# Reading a Nanobody Interface on Adenylyl-Sulfate Kinase

The surface this nanobody covers on bacterial adenylyl-sulfate kinase is mostly helical. It brings together a stretch from early in the chain, a stretch near the C-terminus and the loop that follows, mixing hydrophobic side chains with polar and charged ones. All structures and binding effects described here are predicted by computation, and none is measured in a laboratory.

Target sequence: MSNIHPHATLPRQDKETLLGQSGVVLWFCGLSGSGKSTVAAGVERVLHQQGRFTIRLDGDNLRTGLNANLSFGDDDRLENIRRTAELAKILSQNGVIVLCSLITPRGIHRDLARGIIGPDFAEVYVKASYAACEARDVKGLYAKAAKGEVAHFTGRDSSFEEPQHADLVIDTEKLSVEDAVFEVLEFLSSRNAPV

Starting nanobody: EVQVVESGGGLVQPGGSLRLSCAASGFSSSTRLLTMGWYRQAPGNQHERVAIISGNGSAKYPDSVKGRFTISRDNAKNTGYLQMNSLKSEDTAVYYCATLALFLGLTSYNYWGQGTQVTVSS

Here is the predicted structure of the unmutated complex.
Amino acid sequence: MSNIHPHATLPRQDKETLLGQSGVVLWFCGLSGSGKSTVAAGVERVLHQQGRFTIRLDGDNLRTGLNANLSFGDDDRLENIRRTAELAKILSQNGVIVLCSLITPRGIHRDLARGIIGPDFAEVYVKASYAACEARDVKGLYAKAAKGEVAHFTGRDSSFEEPQHADLVIDTEKLSVEDAVFEVLEFLSSRNAPV
Amino acid sequence: EVQVVESGGGLVQPGGSLRLSCAASGFSSSTRLLTMGWYRQAPGNQHERVAIISGNGSAKYPDSVKGRFTISRDNAKNTGYLQMNSLKSEDTAVYYCATLALFLGLTSYNYWGQGTQVTVSS
């Protein structure tokens, strides 16, 4: 035990009353190109149109600032996830709807995030095969990985462990973006109905 | 064209019951209905939400009506219902149905009905 003494802050309920909403963390996981960020962006857009306050925590965006000093190696992937989960926890405990989109390739990564965030955490697996993601190749990353120009590329150089107990599975090979967003919003409504 | 139409209002004595209906029509097959809600407005007041229900049946109520009001929906008919029991004079208001629709391109919109009067008086 250290000499750190947390200061009291306004209760979560006061923040949620001010915002007219309940905090939650939707943790979108899946391969690069699976549609994680696209689905999260659609959910964000609809919630915003309805007056809900959200924050996106996107893995690529975080690496331009908060996580700029982290590589894609195993230790730094773990630290990236830890930082993101701690930030998401702070936000959701203040009534924010947090939309996290990270690959999180291993079960231990997702377990770490769940352990930090606690009851606010919901895992959304955005499912698409490696072949489908490679065919989409939205960022040119799969082509670069095939040439050896990207180290630690998930799915080619290291495995992606499919979630066995995700709170919601979104198969973007079967669902349109609109249907995928609808299913996430439906899930959110059943868990955290609008105030 | 999209329409939301309330019915079932009227005059009732304290302790009585009413059942309101909300019929939503004019949506294309590509449109998804997320939530249906009931709101009320007494003269001089702002709208108060008294019930909301998601597409999968999850419902919420404020403390002022919890235990007395029940919202339900029939997704096949795009129709919602508000069963109001143990009515009090404070429940006197115009009751509005609103439904949240999600369209192609991820545009959403709340459609409101014209309202139906509920009057609770002895």

Numbering runs sequentially along each chain and follows no antibody scheme. Every substitution is in the binder, in one of its recognition loops (CDR1, CDR2 or CDR3). Each step is compared with the reference, meaning the best design so far, which at first is the starting nanobody.

## Step 1: N56->D, S58->R, S108->V

Q: The starting nanobody has no reliable placement on the target, so its contacts are unknown. What happens to affinity with N56->D and S58->R in CDR2 and S108->V in CDR3?

A: Predicted affinity falls, and the reference stays. The variant gains two charges and loses its hydroxyl at 108, but its placement is also uncertain, and no single change can be blamed.

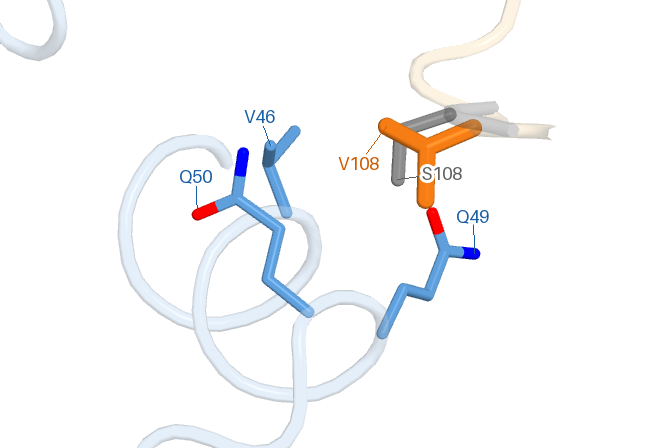
S108->V near target V46, Q49 and Q50, with the old side chain gray, the new one orange and target residues blue. Here and below, any dashes link polar atoms that lie close in one sampled model; some don't hold up in repeat predictions, and the text doesn't count them.

## Step 2: L106->H

Q: L106->H exchanges a CDR3 leucine, partners unknown, for a polar ring. Which binds more tightly, the variant or the reference?

A: The reference does, by prediction. Reduced hydrophobicity might matter, but there are no dependable contacts to support that reading.

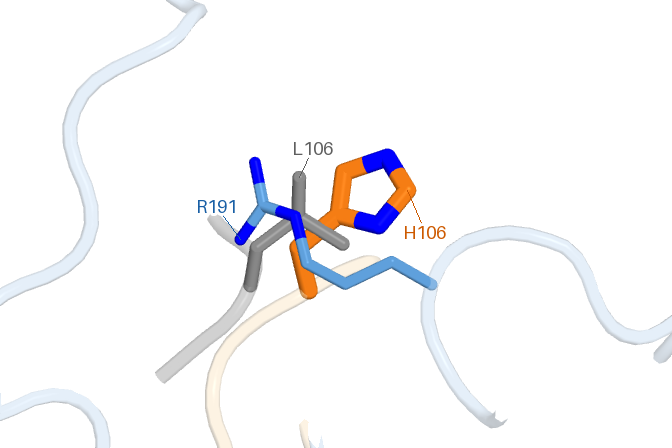
L106->H near target R191, with the old binder overlaid on the new pose.

## Step 3: G55->Q

Q: Following G55->Q, which gives a CDR2 glycine a long amide side chain, how does the binder compare with the reference?

A: It is predicted to bind worse and is dropped. Its contacts remain unknown, though glycine allows backbone angles that other residues resist, and this loop may need them.

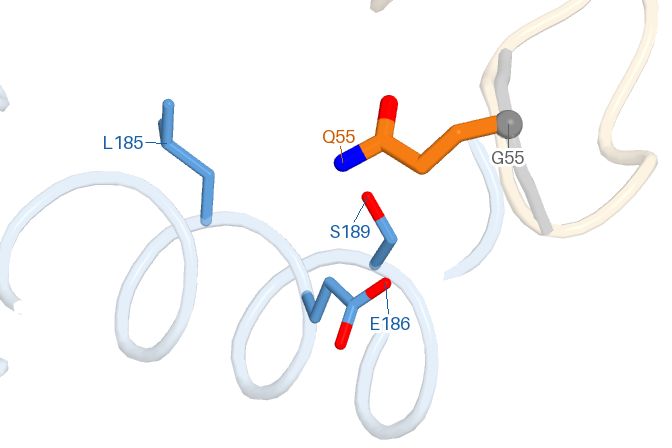
G55->Q near target L185, E186 and S189, with the old binder overlaid on the new pose.

## Step 4: S58->R

Q: Is S58->R alone, putting a long cationic side chain in place of a small CDR2 serine, likely to harm binding?

A: No, it is likely neutral, and the reference is kept. The binder still has no settled position. This hints that the loss in step 1 involves the other substitutions.

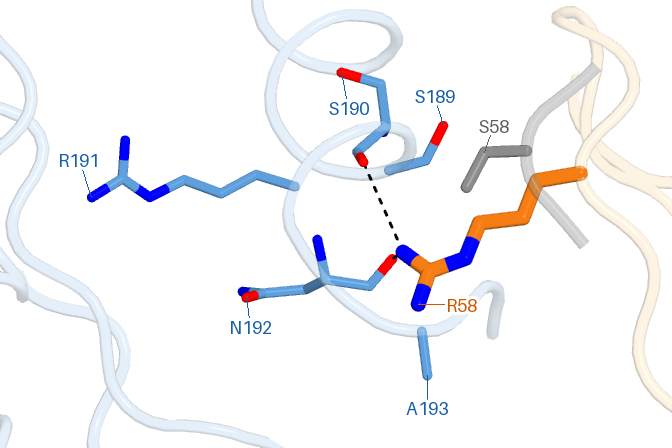
S58->R beside the target stretch from S189 to A193.

## Step 5: L34->P, G55->P, L102->F

Q: What happens to affinity when L34->P in CDR1 and G55->P in CDR2 join the bulkier L102->F in CDR3?

A: Computed affinity falls, so none is retained. Proline restricts the backbone and removes its amide hydrogen, which could distort either loop, but no trustworthy complex is available to check this.

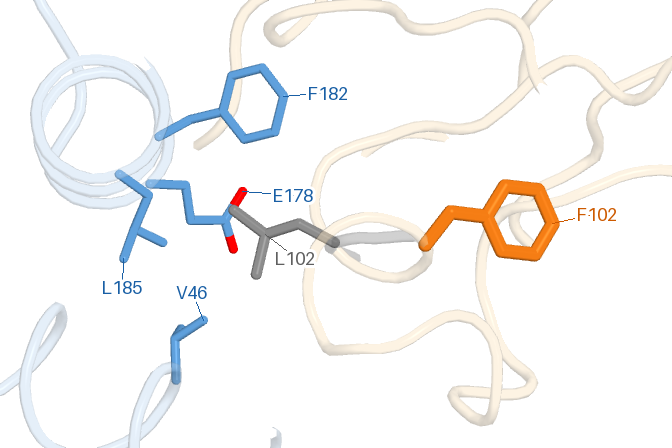
L102->F among target V46, E178, F182 and L185.

## Step 6: L106->Y

Q: L106->Y places a large aromatic ring with a hydroxyl in CDR3. Does this variant or the reference hold the target more tightly?

A: The reference is expected to. Extra bulk apparently offers no advantage here, and the uncertain placement leaves the cause open.

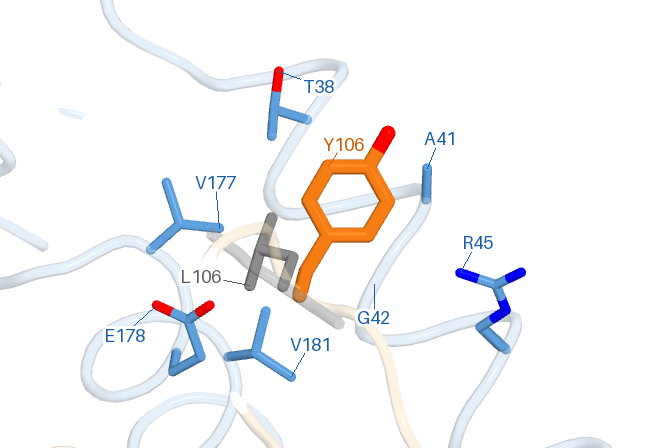
L106->Y near target G42, R45, E178 and V181, with the old binder overlaid on the new pose.

## Step 7: R32->L, L33->N, L106->V

Q: In CDR1, R32->L removes a charge and L33->N adds polarity, while L106->V shortens a CDR3 side chain. How does the resulting binder compare?

A: Its modelled binding is worse, and the reference stands. With three changes and no credible interface, the loss cannot be traced to one position.

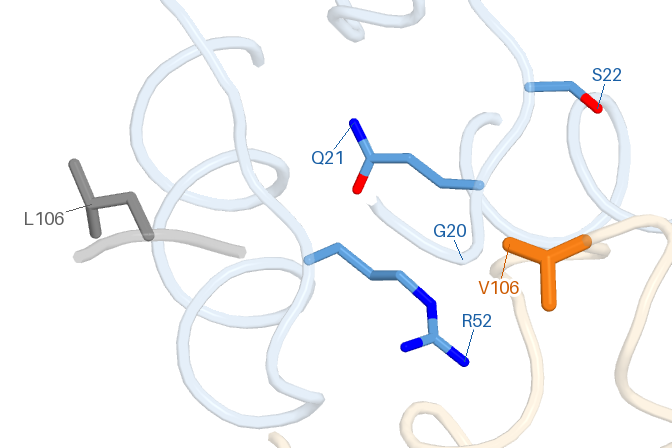
L106->V near target G20, Q21, S22 and R52, with the old binder overlaid on the new pose.

## Step 8: R32->F

Q: Is R32->F, trading a positive charge in CDR1 for an aromatic ring, likely to be harmful?

A: Yes, it is predicted to be harmful and is set aside. The change stands alone, suggesting that arginine offers something phenylalanine cannot, although no partner can be assigned.

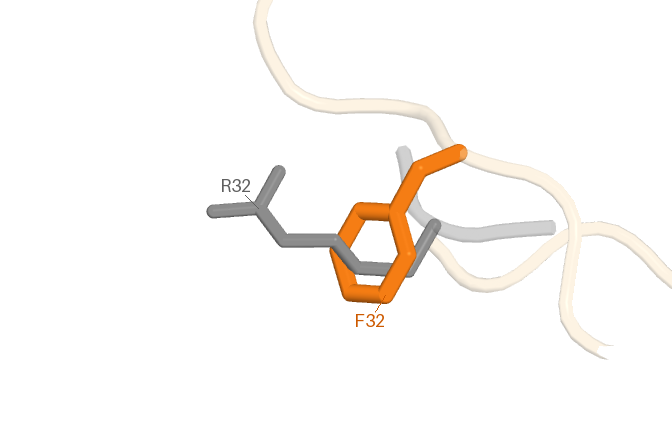
R32->F with the old binder overlaid on the new pose and no target residue close enough to draw.

## Step 9: L106->Q

Q: What happens to affinity when L106->Q swaps the CDR3 leucine for a flexible amide?

A: Predicted affinity falls, and leucine stays. Contacts cannot explain it, but histidine, tyrosine and glutamine each lose on their own, which suggests a preference for an aliphatic side chain.

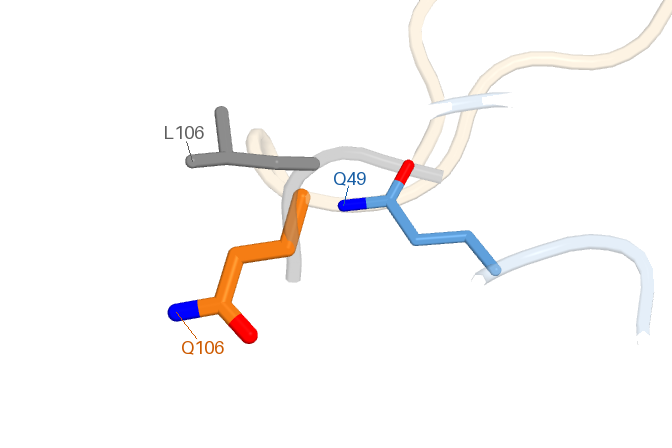
L106->Q near target Q49, with the old binder overlaid on the new pose.

## Step 10: N56->L, L106->S, S108->L

Q: N56->L makes CDR2 more hydrophobic, while L106->S and S108->L make two CDR3 residues trade places. Which binds more tightly, this variant or the reference?

A: The reference does in the computation. The result fits a preference for leucine at 106, but the changes are mixed and the geometry is unresolved.

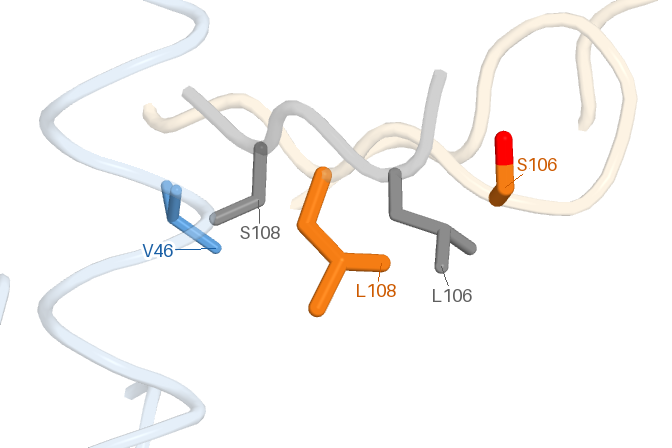
L106->S and S108->L near target V46, with the old binder overlaid on the new pose.

## Step 11: S54->N

Q: Binder S54 in CDR2 has no assignable partner. Following S54->N, which replaces its hydroxyl with a longer amide, how does the binder compare?

A: It is predicted to bind better and becomes the reference. The complex now has a well-defined arrangement, with N54 hydrogen bonding to the backbone of target E186. The amide's extra reach plausibly helps seat CDR2 against this helix.

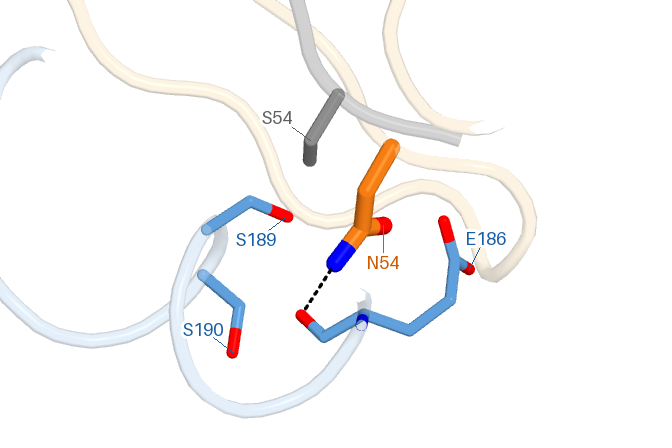
S54->N beside target E186, S189 and S190.

## Step 12: L100->F

Q: In the new reference, L100 of CDR3 rests against target Q50. Is L100->F likely to harm binding?

A: Yes, it is likely harmful, and the reference is unchanged. The variant can no longer be placed reliably. A rigid ring may be hard to accommodate in this particular sequence background.

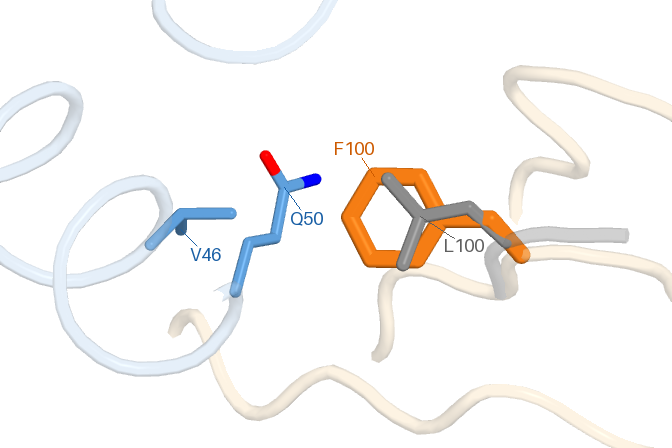
L100->F next to target V46 and Q50.

## Step 13: L33->Y, N56->Y, K60->S

Q: L33 in CDR1 grazes target F182. In CDR2, the N56 backbone hydrogen bonds to target E186, and K60 bonds to the backbone of target S190 and R191. What happens to affinity with L33->Y, N56->Y and K60->S?

A: Predicted affinity falls sharply, the placement becomes doubtful, and all three are discarded. Serine probably cannot match lysine's reach, and two tyrosines may crowd the loops, but these effects cannot be separated.

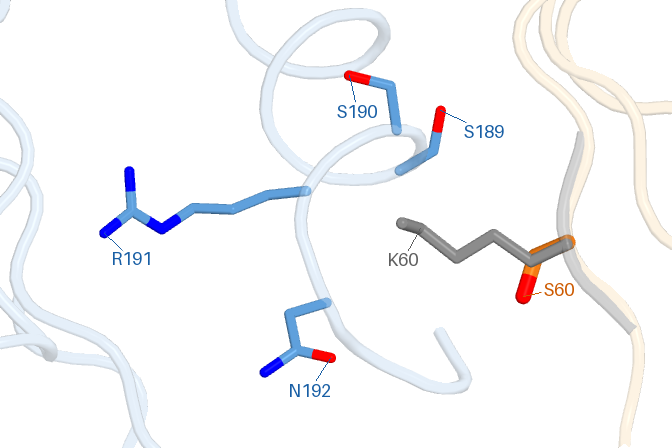
K60->S near target S189 to N192, with the variant overlaid on the earlier pose.

## Step 14: S108->E

Q: S108 in CDR3 hydrogen bonds to target Q49 through both its backbone and its side chain. Which binds more tightly, the S108->E variant or the reference?

A: The reference does, by a wide predicted margin, and the variant has no dependable orientation. A small hydroxyl seems suited to this close approach, whereas glutamate brings length and a charge that is costly to bury.

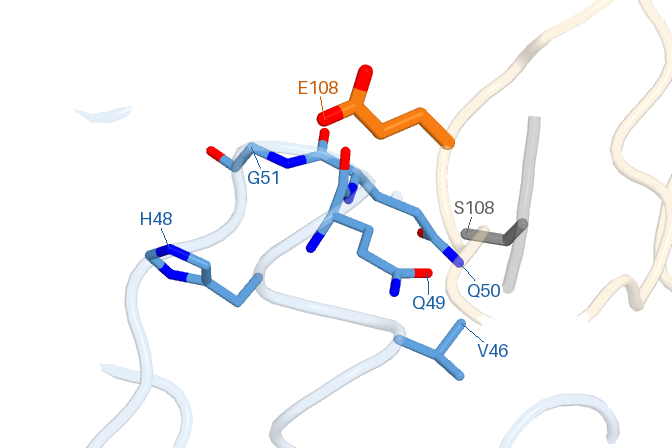
S108->E near target V46, Q49 and Q50, with the variant overlaid on the earlier pose.

## Step 15: N56->K

Q: N56 in CDR2 uses its backbone to hydrogen bond with target E186. Following N56->K, how does the binder compare with the reference?

A: It is predicted to bind far better and takes over as the reference. K56 forms a salt bridge with target E183 and lies against E186. A long, positive side chain likely complements this acidic face of the helix. Aspartate, leucine and tyrosine, tried here only in losing combinations, cannot supply that charge.

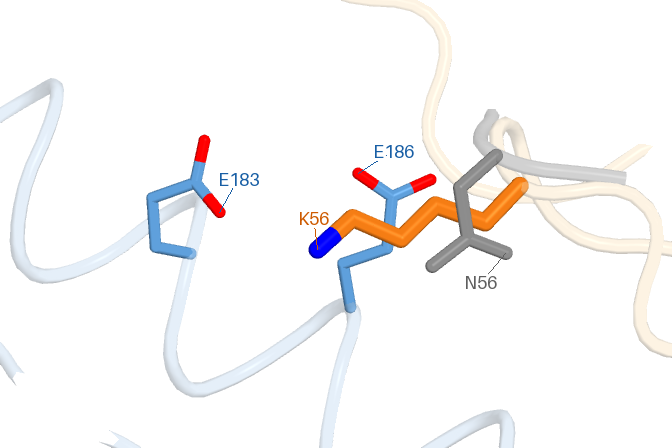
N56->K with target E183 and E186.

## Step 16: L34->I, K60->N, L100->F

Q: L34 in CDR1 contacts target F182, L185 and E186. K60 in CDR2 bonds to the backbone of target S190 and touches A193, while L100 in CDR3 meets target Q50. Are L34->I, K60->N and L100->F together likely to be harmful?

A: No, they are likely beneficial, and all three enter the reference. F100 spans target V46 and Q50, I34 keeps target F182 and L185 but leaves E186, and N60 retains only target A193. Elsewhere, binder N54 loses a hydrogen bond to target S190, and binder L104 parts from target E178.

Added hydrophobic contact with target V46 may offset these losses. Yet L100->F alone fares worse in step 12, so any benefit would seem to depend on its companions or on K56. The credit belongs to the combination.

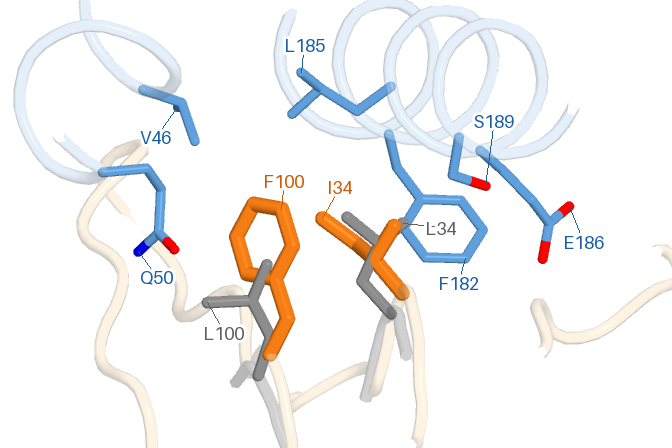
L34->I and L100->F with target V46, Q50, F182, L185 and E186.

## Step 17: N54->S, S58->R, S108->V

Q: In CDR2, N54 lies against target E186 and hydrogen bonds to its backbone and to target S189, while S58 touches target S190. S108 in CDR3 bonds to target Q49 and Q50. What happens to affinity with N54->S, S58->R and S108->V?

A: Computed affinity drops steeply, and the reference holds. S54 bonds to target E186 but misses S189, and R58 still touches target S190. V108 keeps the backbone bond to target Q49 and leans on V46 and Q49, but its side chain cannot hydrogen bond. Lost polar contacts at 54 and 108 are a plausible cause, consistent with steps 11 and 14, though neither is isolated here.

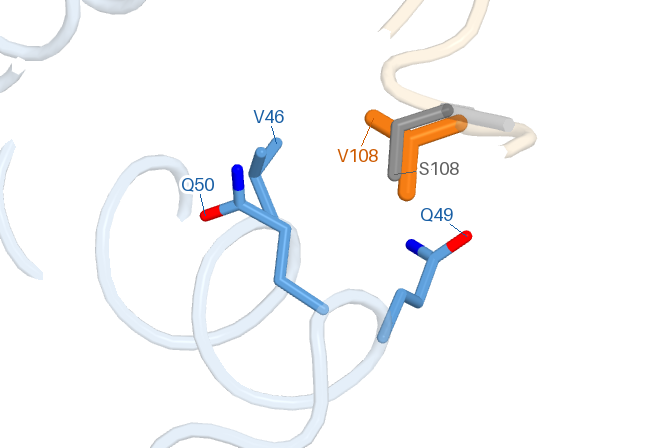
S108->V beside target V46, Q49 and Q50.

## Step 18: R32->L, L102->F, N110->L

Q: R32 in CDR1 makes a salt bridge with target D179 and rests on F182. In CDR3, L102 contacts target V46 and F182, and N110 hydrogen bonds to target Q50. Which binds more tightly, the reference or a variant with R32->L, L102->F and N110->L?

A: The reference is predicted to bind much more tightly, and the variant cannot be positioned with confidence. Leucines can sustain neither the salt bridge nor the side-chain hydrogen bond, and phenylalanine may overfill the space at 102. Their individual shares are unknown.

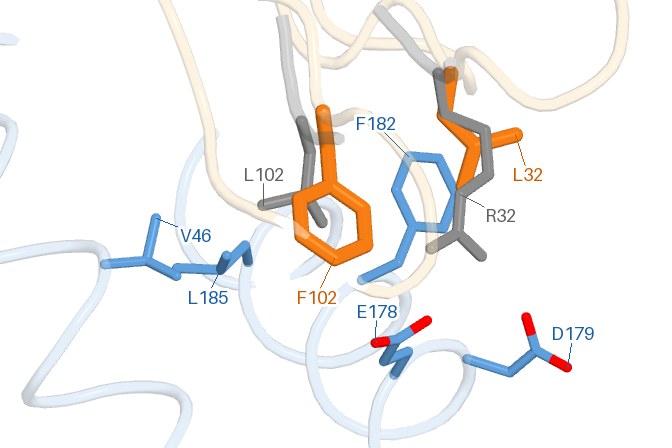
L102->F and R32->L near target V46, D179 and F182, with the variant overlaid on the earlier pose.

## What this target wants from a binder

The best design overall comes from step 16 and carries L34->I, S54->N, N56->K, K60->N and L100->F. It is predicted to bind far better than the start, through a confidently modelled interface.

Final nanobody: EVQVVESGGGLVQPGGSLRLSCAASGFSSSTRLITMGWYRQAPGNQHERVAIINGKGSANYPDSVKGRFTISRDNAKNTGYLQMNSLKSEDTAVYYCATFALFLGLTSYNYWGQGTQVTVSS

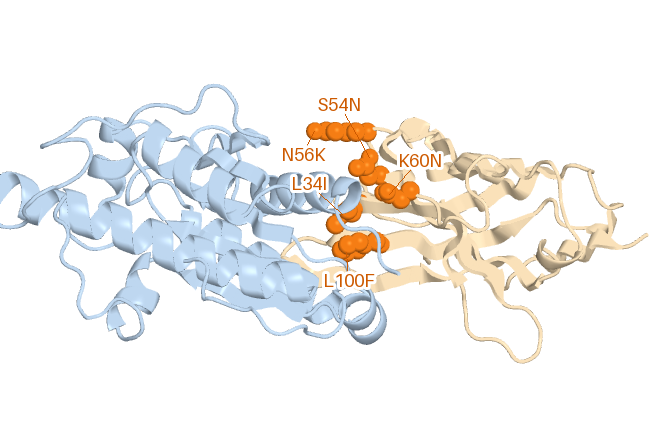
The whole final complex, with the target pale blue, the binder pale orange and side chains that differ from the start as orange spheres.

Along the target's acidic C-terminal helix, the predictions favor positive charge and hydrogen bonding with enough reach. The clearest evidence is for binder K56, paired with target E183, and binder N54, bonded to target E186 and S189, because each improves predicted binding as a single substitution. Binder R32 adds a salt bridge to target D179.

Over the target's hydrophobic residues, the favored design places nonpolar side chains: I34 on target F182 and L185, F100 and L102 on target V46, and L106 on target V181. F100 is supported only in combination. Target Q49 and Q50 appear to prefer compact polar partners, supplied by binder S108 and N110. At the target's terminal loop, binder N60 and I52 meet A193 and P194, and framework R49 bonds to the backbone of target P194.

The predictions disfavor glutamate at binder position 108, polar or aromatic replacements for L106, glutamine in place of G55 and phenylalanine in place of R32. Combinations that exchange hydrogen bonds or salt bridges for hydrophobic side chains also fare poorly, so the favored approach preserves those polar contacts while adjusting the fit around them.